# Side-chain changes in a minibinder against SarZ

The target was SarZ, a bacterial helix-turn-helix transcriptional regulator. The site combined a helix end and the loop after it with neighbouring strands and the start of another helix, offering exposed backbone, nonpolar patches and charged side chains.

Target sequence: MPTHYQGTPEEELALDTYIKLTRATDTINARLSLSSSMLELTISQFGVLEALYHLGPQAQNILGEKILKSNSNMTTVIDNLEKRLLVQRERAKDDRRKIIVHLTEAGMNLIKDIFPKHVHAIEQQFSVLSSDEKQLLCDLLRKLGKQ

Starting minibinder, 94 residues: GDDDDFDLSGLSKEERKLFYEFNKHFWKIFFKLQKEAKKIAKRKGDPEILREFRRKVLAYYFEYFNKLKKTPNQGEELVKKREKAMREILKSFE

A model of the two together, with the target as the first chain:
């Protein structure tokens, strides 16, 4: 929904762009959460498993702060995954305050099954855009994100 | 550049593909050898063996990961050396 704020044309366009970006993101995430590929996991839980699967074992703080950059409480997300026996935590050998998170075999099997389904669901969300439009969007988001 | 600078890890497309392949081999060997470490722990009545195996392997994982980042063209060689190191760790508990 457009804002009723009246300001400079530049201010109004920036606000409109922000609102549309946020709304599109929320809509896409909501649809992905309802898809069968995500019924067993929250978006944050999936992100942890996917990151471990592709990037290998990670320190818990690095996983949350630098890799996922999620607003979710990473300790709670990993606690829930560990309760489900999908990940395991180990204290680092050289620093007992440092916690390393790694996949269990069950976690590996789950993400291998779900990840292709999730990728397909993402593809469907962007199918309204041509390849050129998706590439332009990637370039614009990269520019915006590197400020 | 042609890199995806916006990605979550700050890695280029080539680096992500390289790390993905590197970690496919890690996970395969890690789970296989963890099963063997569990058998050794049971046979010796010492459950700490499994935990120590994991801690040692994870420590060596980061050493090899850092080497891959510095010498990415040696990925296949590093995978073989990492597997050998992981098997030597397992044998140390025999």
């Amino acid at each position: 929904m457009p804002t009723h704020y009246q300001g400079t044309p530049e201010e109004e366009l920036a606000l409109d762009t922000y609102i549309k970006l946020t709304r599109a993101t929320d809509t896409i995430n909501a649809r992905l959460s309802l898809s069968s590929s995500m019924l067993e996991l929250t978006i944050s839980q999936f992100g942890v498993l996917e990151a471990l699967y592709h990037l290998g074992p990670q320190a818990q703080n690095i996983l949350g702060e630098k890799i996922l950059k999620s607003n979710s409480n990473m300790t709670t997300v990993i606690d829930n995954l560990e309760k489900r026996l999908l990940v395991q935590r180990e204290r680092a050998k050289d620093d007992r305050r440092k916690i390393i998170v790694h996949l269990t075999e069950a976690g590996m099997n789950l993400i291998k099954d779900i990840f292709p389904k999730h990728v397909h669901a993402i593809e469907q969300q962007f199918s309204v855009l041509s390849s050129d439009e998706k590439q332009l969007l990637c370039d614009l988001l990269r520019k915006l994100g590197k400020q | 550049g042609d890199d995806d600078d916006f990605d979550l890890s700050g890695l280029s497309k080539e680096e992500r593909k390289l790390f993905y392949e590197f970690n496919k081999h890690f996970w395969k060997i890690f789970f296989k050898l963890q099963k063997e470490a569990k058998k050794i722990a049971k046979r010796k009545g010492d459950p700490e063996i499994l935990r120590e195996f994991r801690r040692k392997v994870l420590a060596y994982y980061f050493e090899y990961f850092n080497k891959l980042k510095k010498t990415p063209n040696q990925g296949e060689e590093l995978v073989k050396k990492r597997e050998k190191a992981m098997r030597e760790i397992l044998k140390s508990f025999e």

All structures and effects on binding here were computed, not measured, and may be mistaken.

In the starting model, the binder's first helix placed N23 against target H54, L55 and G56, while W27 and F31 covered the area around target L103 and M108. From the second helix, L58, Y61 and F62 gathered around target P57, and R51 and R54 paired with target E90. Each step made a mutation in the running best and was compared with it.

## Step 1: R54Y

R54Y made a far poorer predicted binder, and the starting design stayed the running best. Binder R54, on the second helix, had rested against target E90 and formed a salt bridge with it. The tyrosine variant could not be placed reliably on SarZ, so there were no new contacts to read. Losing the positive charge was a plausible cause, as was the difficulty of fitting a rigid ring where a flexible chain had been.

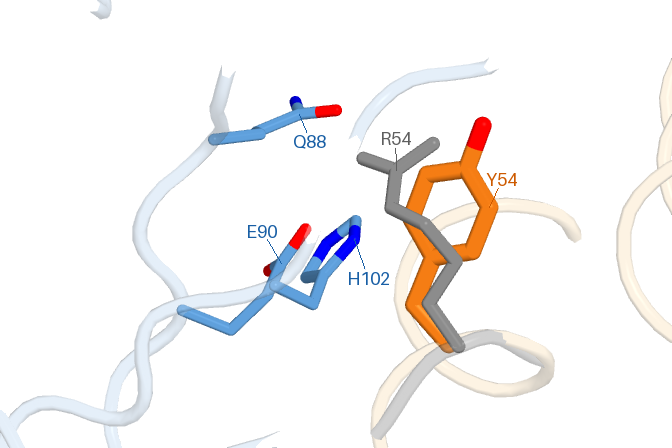
R54Y laid onto the earlier design's pose, with the old side chain in gray, the new one in orange, and target Q88, E90 and H102 in blue. Throughout, dashed lines are the polar contacts of just the one model drawn; some don't hold up in repeat predictions, and the text doesn't count them.

## Step 2: K56E

With K56E, also on the second helix, the design became a better predicted binder. The lysine had only grazed target K93, whereas the glutamate lay against it and formed a salt bridge. Binder R55 also gained a hydrogen bond to the backbone of target R91, although binder Y20 lost contact with target Y53, and binder N23 with target G56.

Opposite charges suit each other, but the closer packing or the neighbouring hydrogen bond could also have supplied the gain. K56E was carried forward.

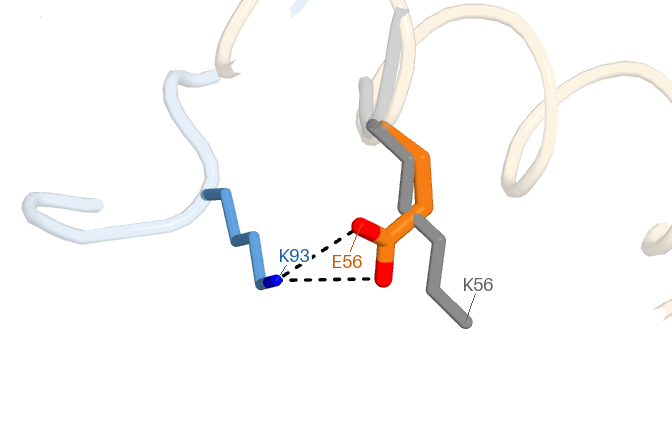
K56E shown with target K93.

## Step 3: E56R

E56R gave about as good a predicted binder as the running best, so glutamate stayed. Arginine still leaned on target K93, but the salt bridge was gone.

This argued against reading the previous step purely in terms of charge, since restoring a positive side chain should then have undone the gain. Glutamate and arginine both made real contact with K93, which lysine had hardly managed, so packing was the explanation that better fitted all three residues.

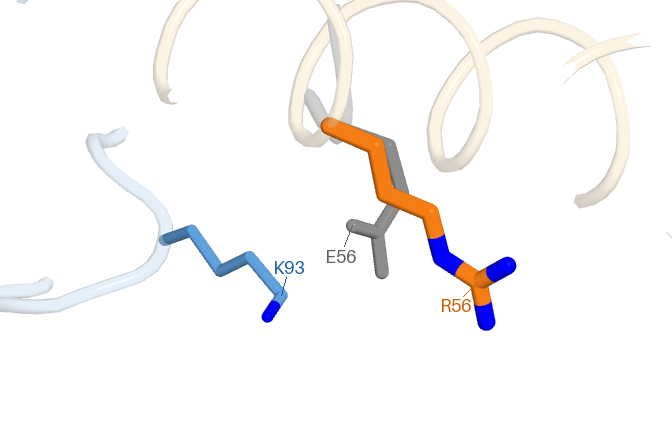
E56R beside target K93.

## Step 4: N23Y

A far poorer predicted binder resulted from N23Y, and the mutation was dropped. Binder N23, on the first helix, had touched target L55 and hydrogen bonded to the backbone of H54 and L55. With tyrosine there, no trustworthy arrangement of the complex emerged.

A small amide is well suited to backbone groups left exposed at the end of a helix. Tyrosine probably needed too much room and held its polar group too far out to do the same job.

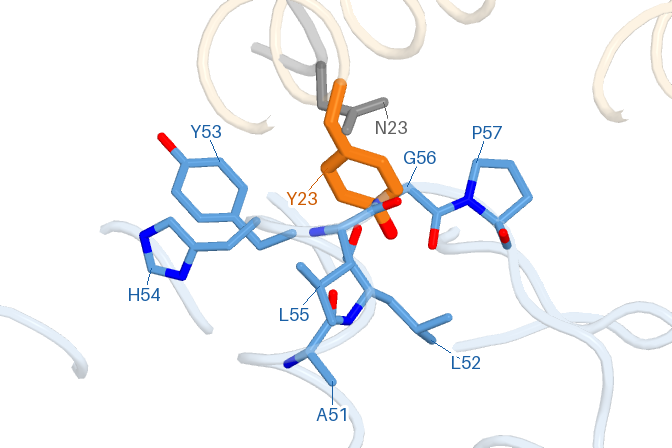
N23Y superimposed on the earlier design's pose, with the target stretch from A51 to P57.

## Step 5: K24L

K24L left the design neither a better nor a poorer predicted binder, and it was not kept. The lysine, on the first helix, had only brushed target Y53. Leucine settled against that ring, and binder F6 picked up a contact with target K66. A nonpolar side chain beside an aromatic ring is reasonable chemistry, and the contacts did not explain why it brought no benefit.

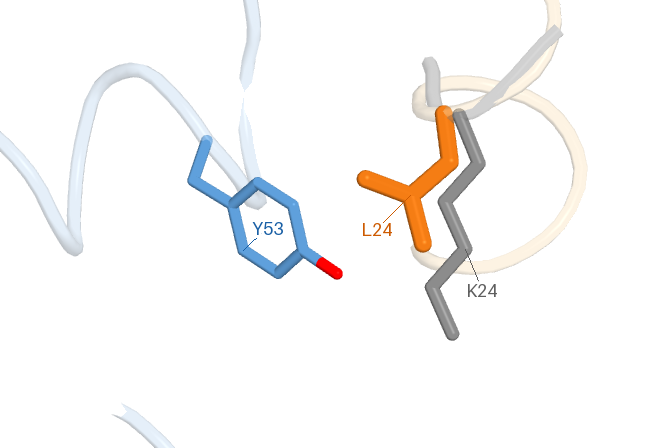
K24L next to target Y53.

## Step 6: F65R

F65R produced a better predicted binder and joined K56E in the running best. The phenylalanine, on the second helix, had made no lasting contact with SarZ. Arginine hydrogen bonded to the backbone of target P57 and to target Q58. Meanwhile, F6 in the binder's N-terminal loop gained packing against target L55, K66 and I67.

Arginine carries hydrogen bond donors at the end of a long, flexible chain, which probably let it reach polar groups that phenylalanine could not use. The new F6 contacts may have contributed too.

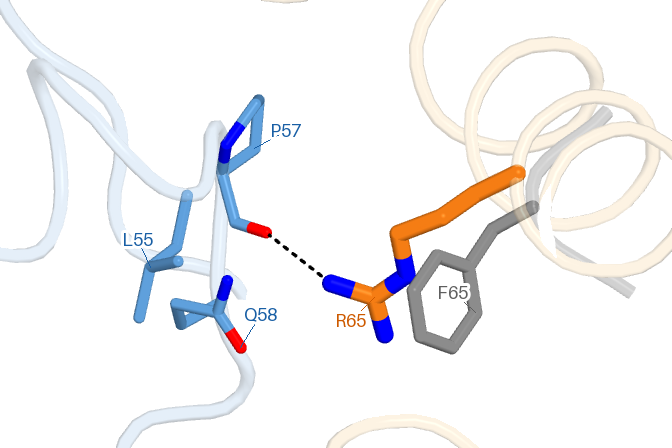
F65R with target L55, P57 and Q58.

## Step 7: D2A

The D2A variant was a poorer predicted binder and was set aside. In the running best, D2 in the binder's N-terminal loop formed a salt bridge with target K98. Alanine, short and uncharged, kept no regular contact with the target. The result suggested that a charge pair could matter even this close to the end of the chain.

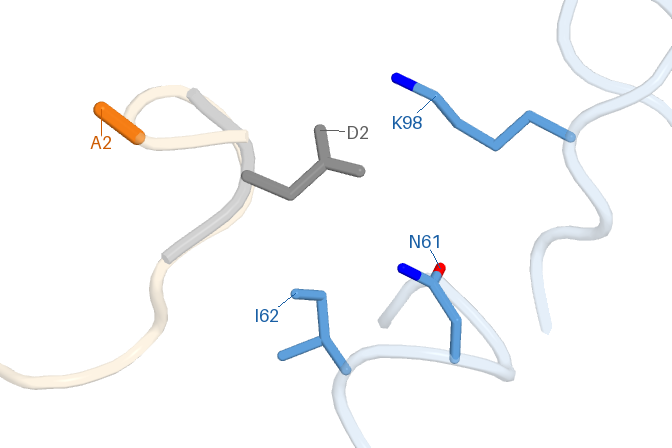
D2A with target N61, I62 and K98.

## Step 8: D2F

D2F, at the same position, gave a far poorer predicted binder and was also rejected. Phenylalanine could not replace the salt bridge to target K98, and the model found no dependable pose for the variant. Because alanine had removed the same charge at a smaller cost, the large hydrophobic ring probably added a problem of its own, perhaps by changing how this acidic loop lay.

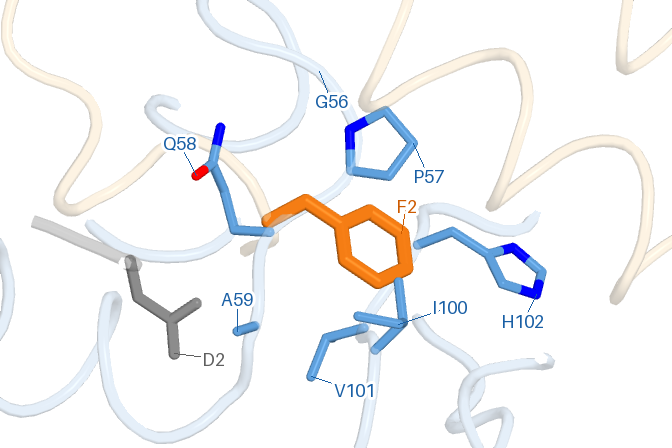
D2F laid onto the earlier design's pose, with target G56 to A59 and I100 to H102.

## Step 9: D2Q

D2Q made the design a poorer predicted binder, so aspartate remained. Glutamine is polar and can form hydrogen bonds, yet it found no stable partner once the salt bridge to target K98 was lost. Small, aromatic and polar neutral replacements had now all fallen short, which pointed to negative charge as the useful property in this version of the loop.

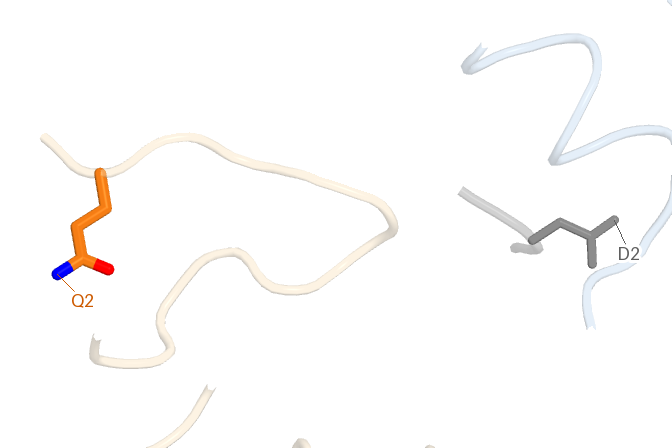
D2Q with the old binder laid onto the new pose and no target residue near enough to be drawn.

## Step 10: F31R

F31R turned the running best into a far poorer predicted binder and was discarded. Binder F31, on the first helix, had lain across target L103, T104, E105 and M108. The placement of the arginine variant was too uncertain to interpret.

Target E105 might look like a partner for arginine, but a glutamate also offers methylene groups to pack against. Together with L103 and M108, it probably formed a largely nonpolar surface that was costly to cover with a charge.

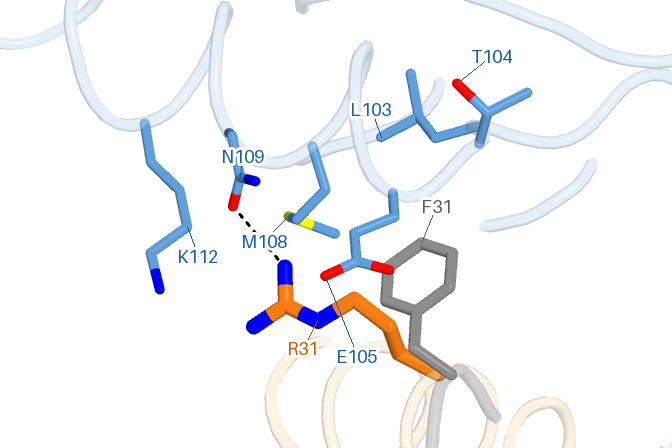
F31R with target L103, T104, E105, M108, N109 and K112.

## Step 11: F31L

F31L yielded a poorer predicted binder, though the loss was smaller than with arginine. Leucine still reached target E105 and M108 but no longer touched L103 or T104. Nonpolar character thus seemed to preserve part of the interaction, while covering the whole patch apparently took the broader aromatic ring. The running best kept F31.

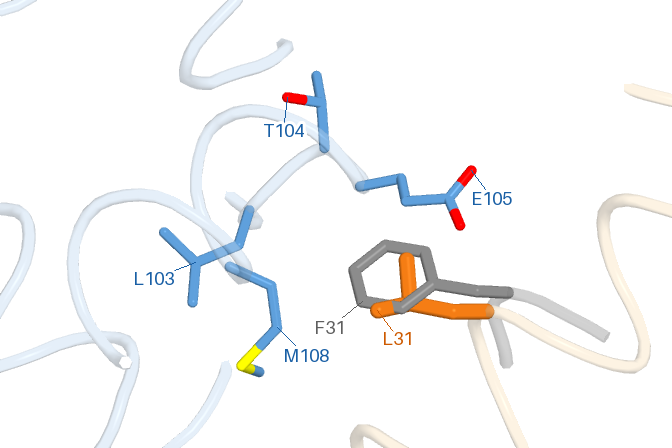
F31L with target L103, T104, E105 and M108.

## Step 12: N23H

With N23H, the design was a poorer predicted binder, and asparagine was retained. Histidine sat against target H54, L55 and G56, just as asparagine did in the running best. It also preserved the hydrogen bond to the L55 backbone, but lost the one to H54.

Histidine was less damaging here than tyrosine had been. That order fitted a position with little spare room, where the exact placement of hydrogen bonding groups mattered.

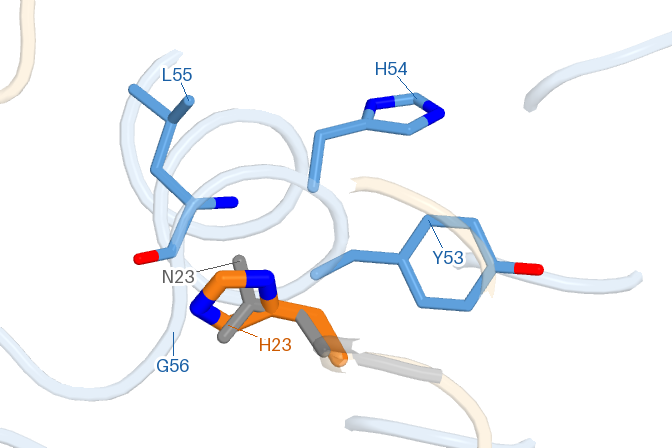
N23H alongside target Y53, H54, L55 and G56.

## Step 13: Y61A

Y61A gave a better predicted binder, which became the running best. The tyrosine, on the second helix, had hydrogen bonded to the backbone of target L55 and touched G56 and P57. Alanine kept only the P57 contact. Elsewhere, binder D4 gained a salt bridge with target K66 and binder D5 a hydrogen bond to target Q58, while binder W27 lost its bond to the backbone of target Y53.

Judged at position 61 alone, this mutation only removed interactions. One possible reading was that taking away the ring let the N-terminal loop and nearby binder R65 settle more favorably against SarZ.

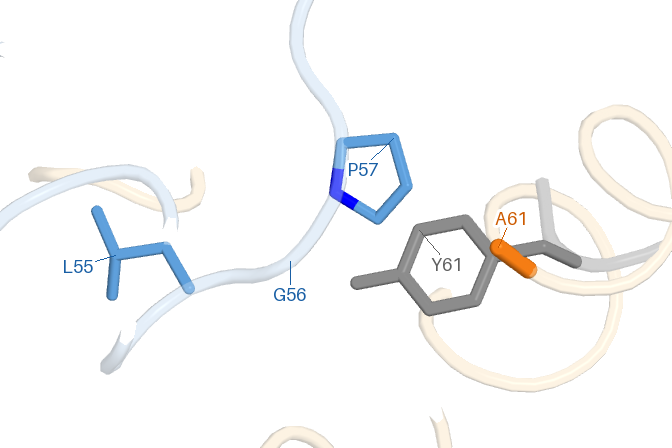
Y61A with target L55, G56 and P57.

## Step 14: W27H

W27H resulted in a comparable predicted binder, and tryptophan stayed. Binder W27, on the first helix, had hydrogen bonded to the backbone of target L52 and contacted L52, G56, P57, H102, L103 and M108. Histidine kept that bond and the contacts with G56, L103 and M108, and added both packing and a backbone hydrogen bond at target Y53. Binder A59 also lost touch with target K93.

The new interactions with Y53 may have offset the smaller ring's reduced coverage.

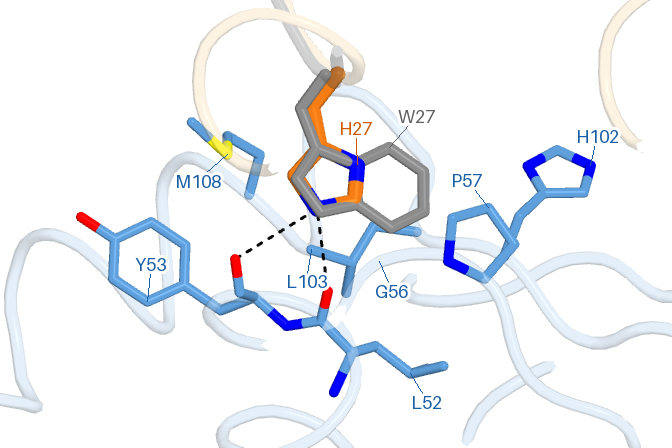
W27H among target L52, Y53, G56, P57, H102, L103 and M108.

## Step 15: R65F

R65F, a return to the starting residue, made a far poorer predicted binder and was not adopted. In the running best, binder R65 hydrogen bonded to the backbone of target L55 and P57, whereas phenylalanine merely rested on L55.

The N-terminal loop changed partners as well. Binder D4 traded its salt bridge with target K66 for one with K98 and touched I62, and binder L8 met target L55. Binder D5 lost its bond to target Q58, and binder F6 its contact with target I67.

The loss was larger than the earlier gain from F65R. With Y61 gone, arginine had taken up bonding to the L55 backbone, which may have made it harder to spare.

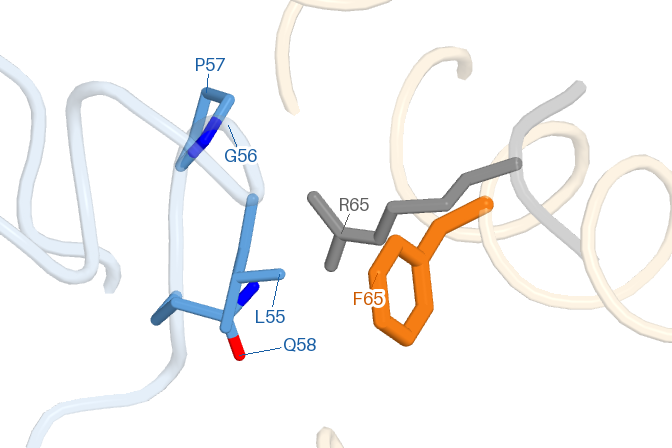
R65F with target L55, G56, P57 and Q58.

## The overall best: K56E+Y61A+F65R

The best design carried K56E+Y61A+F65R. It was a far better predicted binder than the start, and its interface was modelled with confidence.

Final sequence: GDDDDFDLSGLSKEERKLFYEFNKHFWKIFFKLQKEAKKIAKRKGDPEILREFRREVLAYAFEYRNKLKKTPNQGEELVKKREKAMREILKSFE

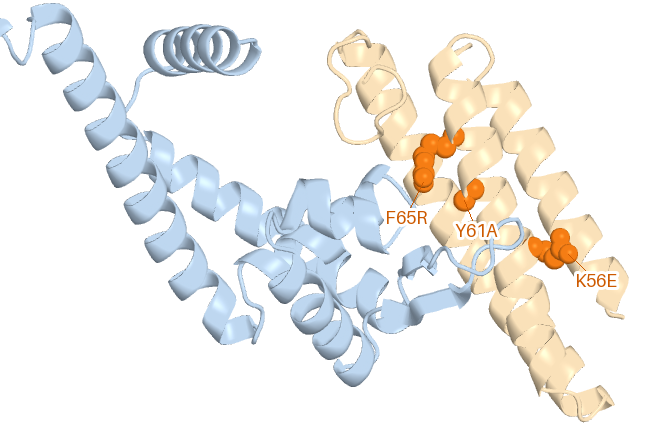
The whole final complex, with the target in pale blue, the binder in pale orange, and the side chains changed by K56E+Y61A+F65R as orange spheres.

## What SarZ wanted from a binder

The predictions favored hydrogen bonds to the exposed backbone of target H54, L55 and P57, supplied by a compact asparagine at binder position 23 and a long arginine at 65, with a small alanine nearby at 61. They also favored phenylalanine at 31 over the patch around target L103 and M108, while position 27 accepted either tryptophan or histidine. Binder F6, F26, L58 and F62 added nonpolar packing but were never varied.

Around that centre, the models preferred arginine at 54 facing target E90, and glutamate or arginine at 56 lying against target K93. Aspartate was preferred at position 2, although it was tested before Y61A and its salt bridge was not among the final contacts.

The changes they disfavored most were phenylalanine at 2 or 65, tyrosine at 23 or 54, and arginine at 31. Each put a bulky ring where a polar interaction had been, or a charge on a mostly nonpolar patch.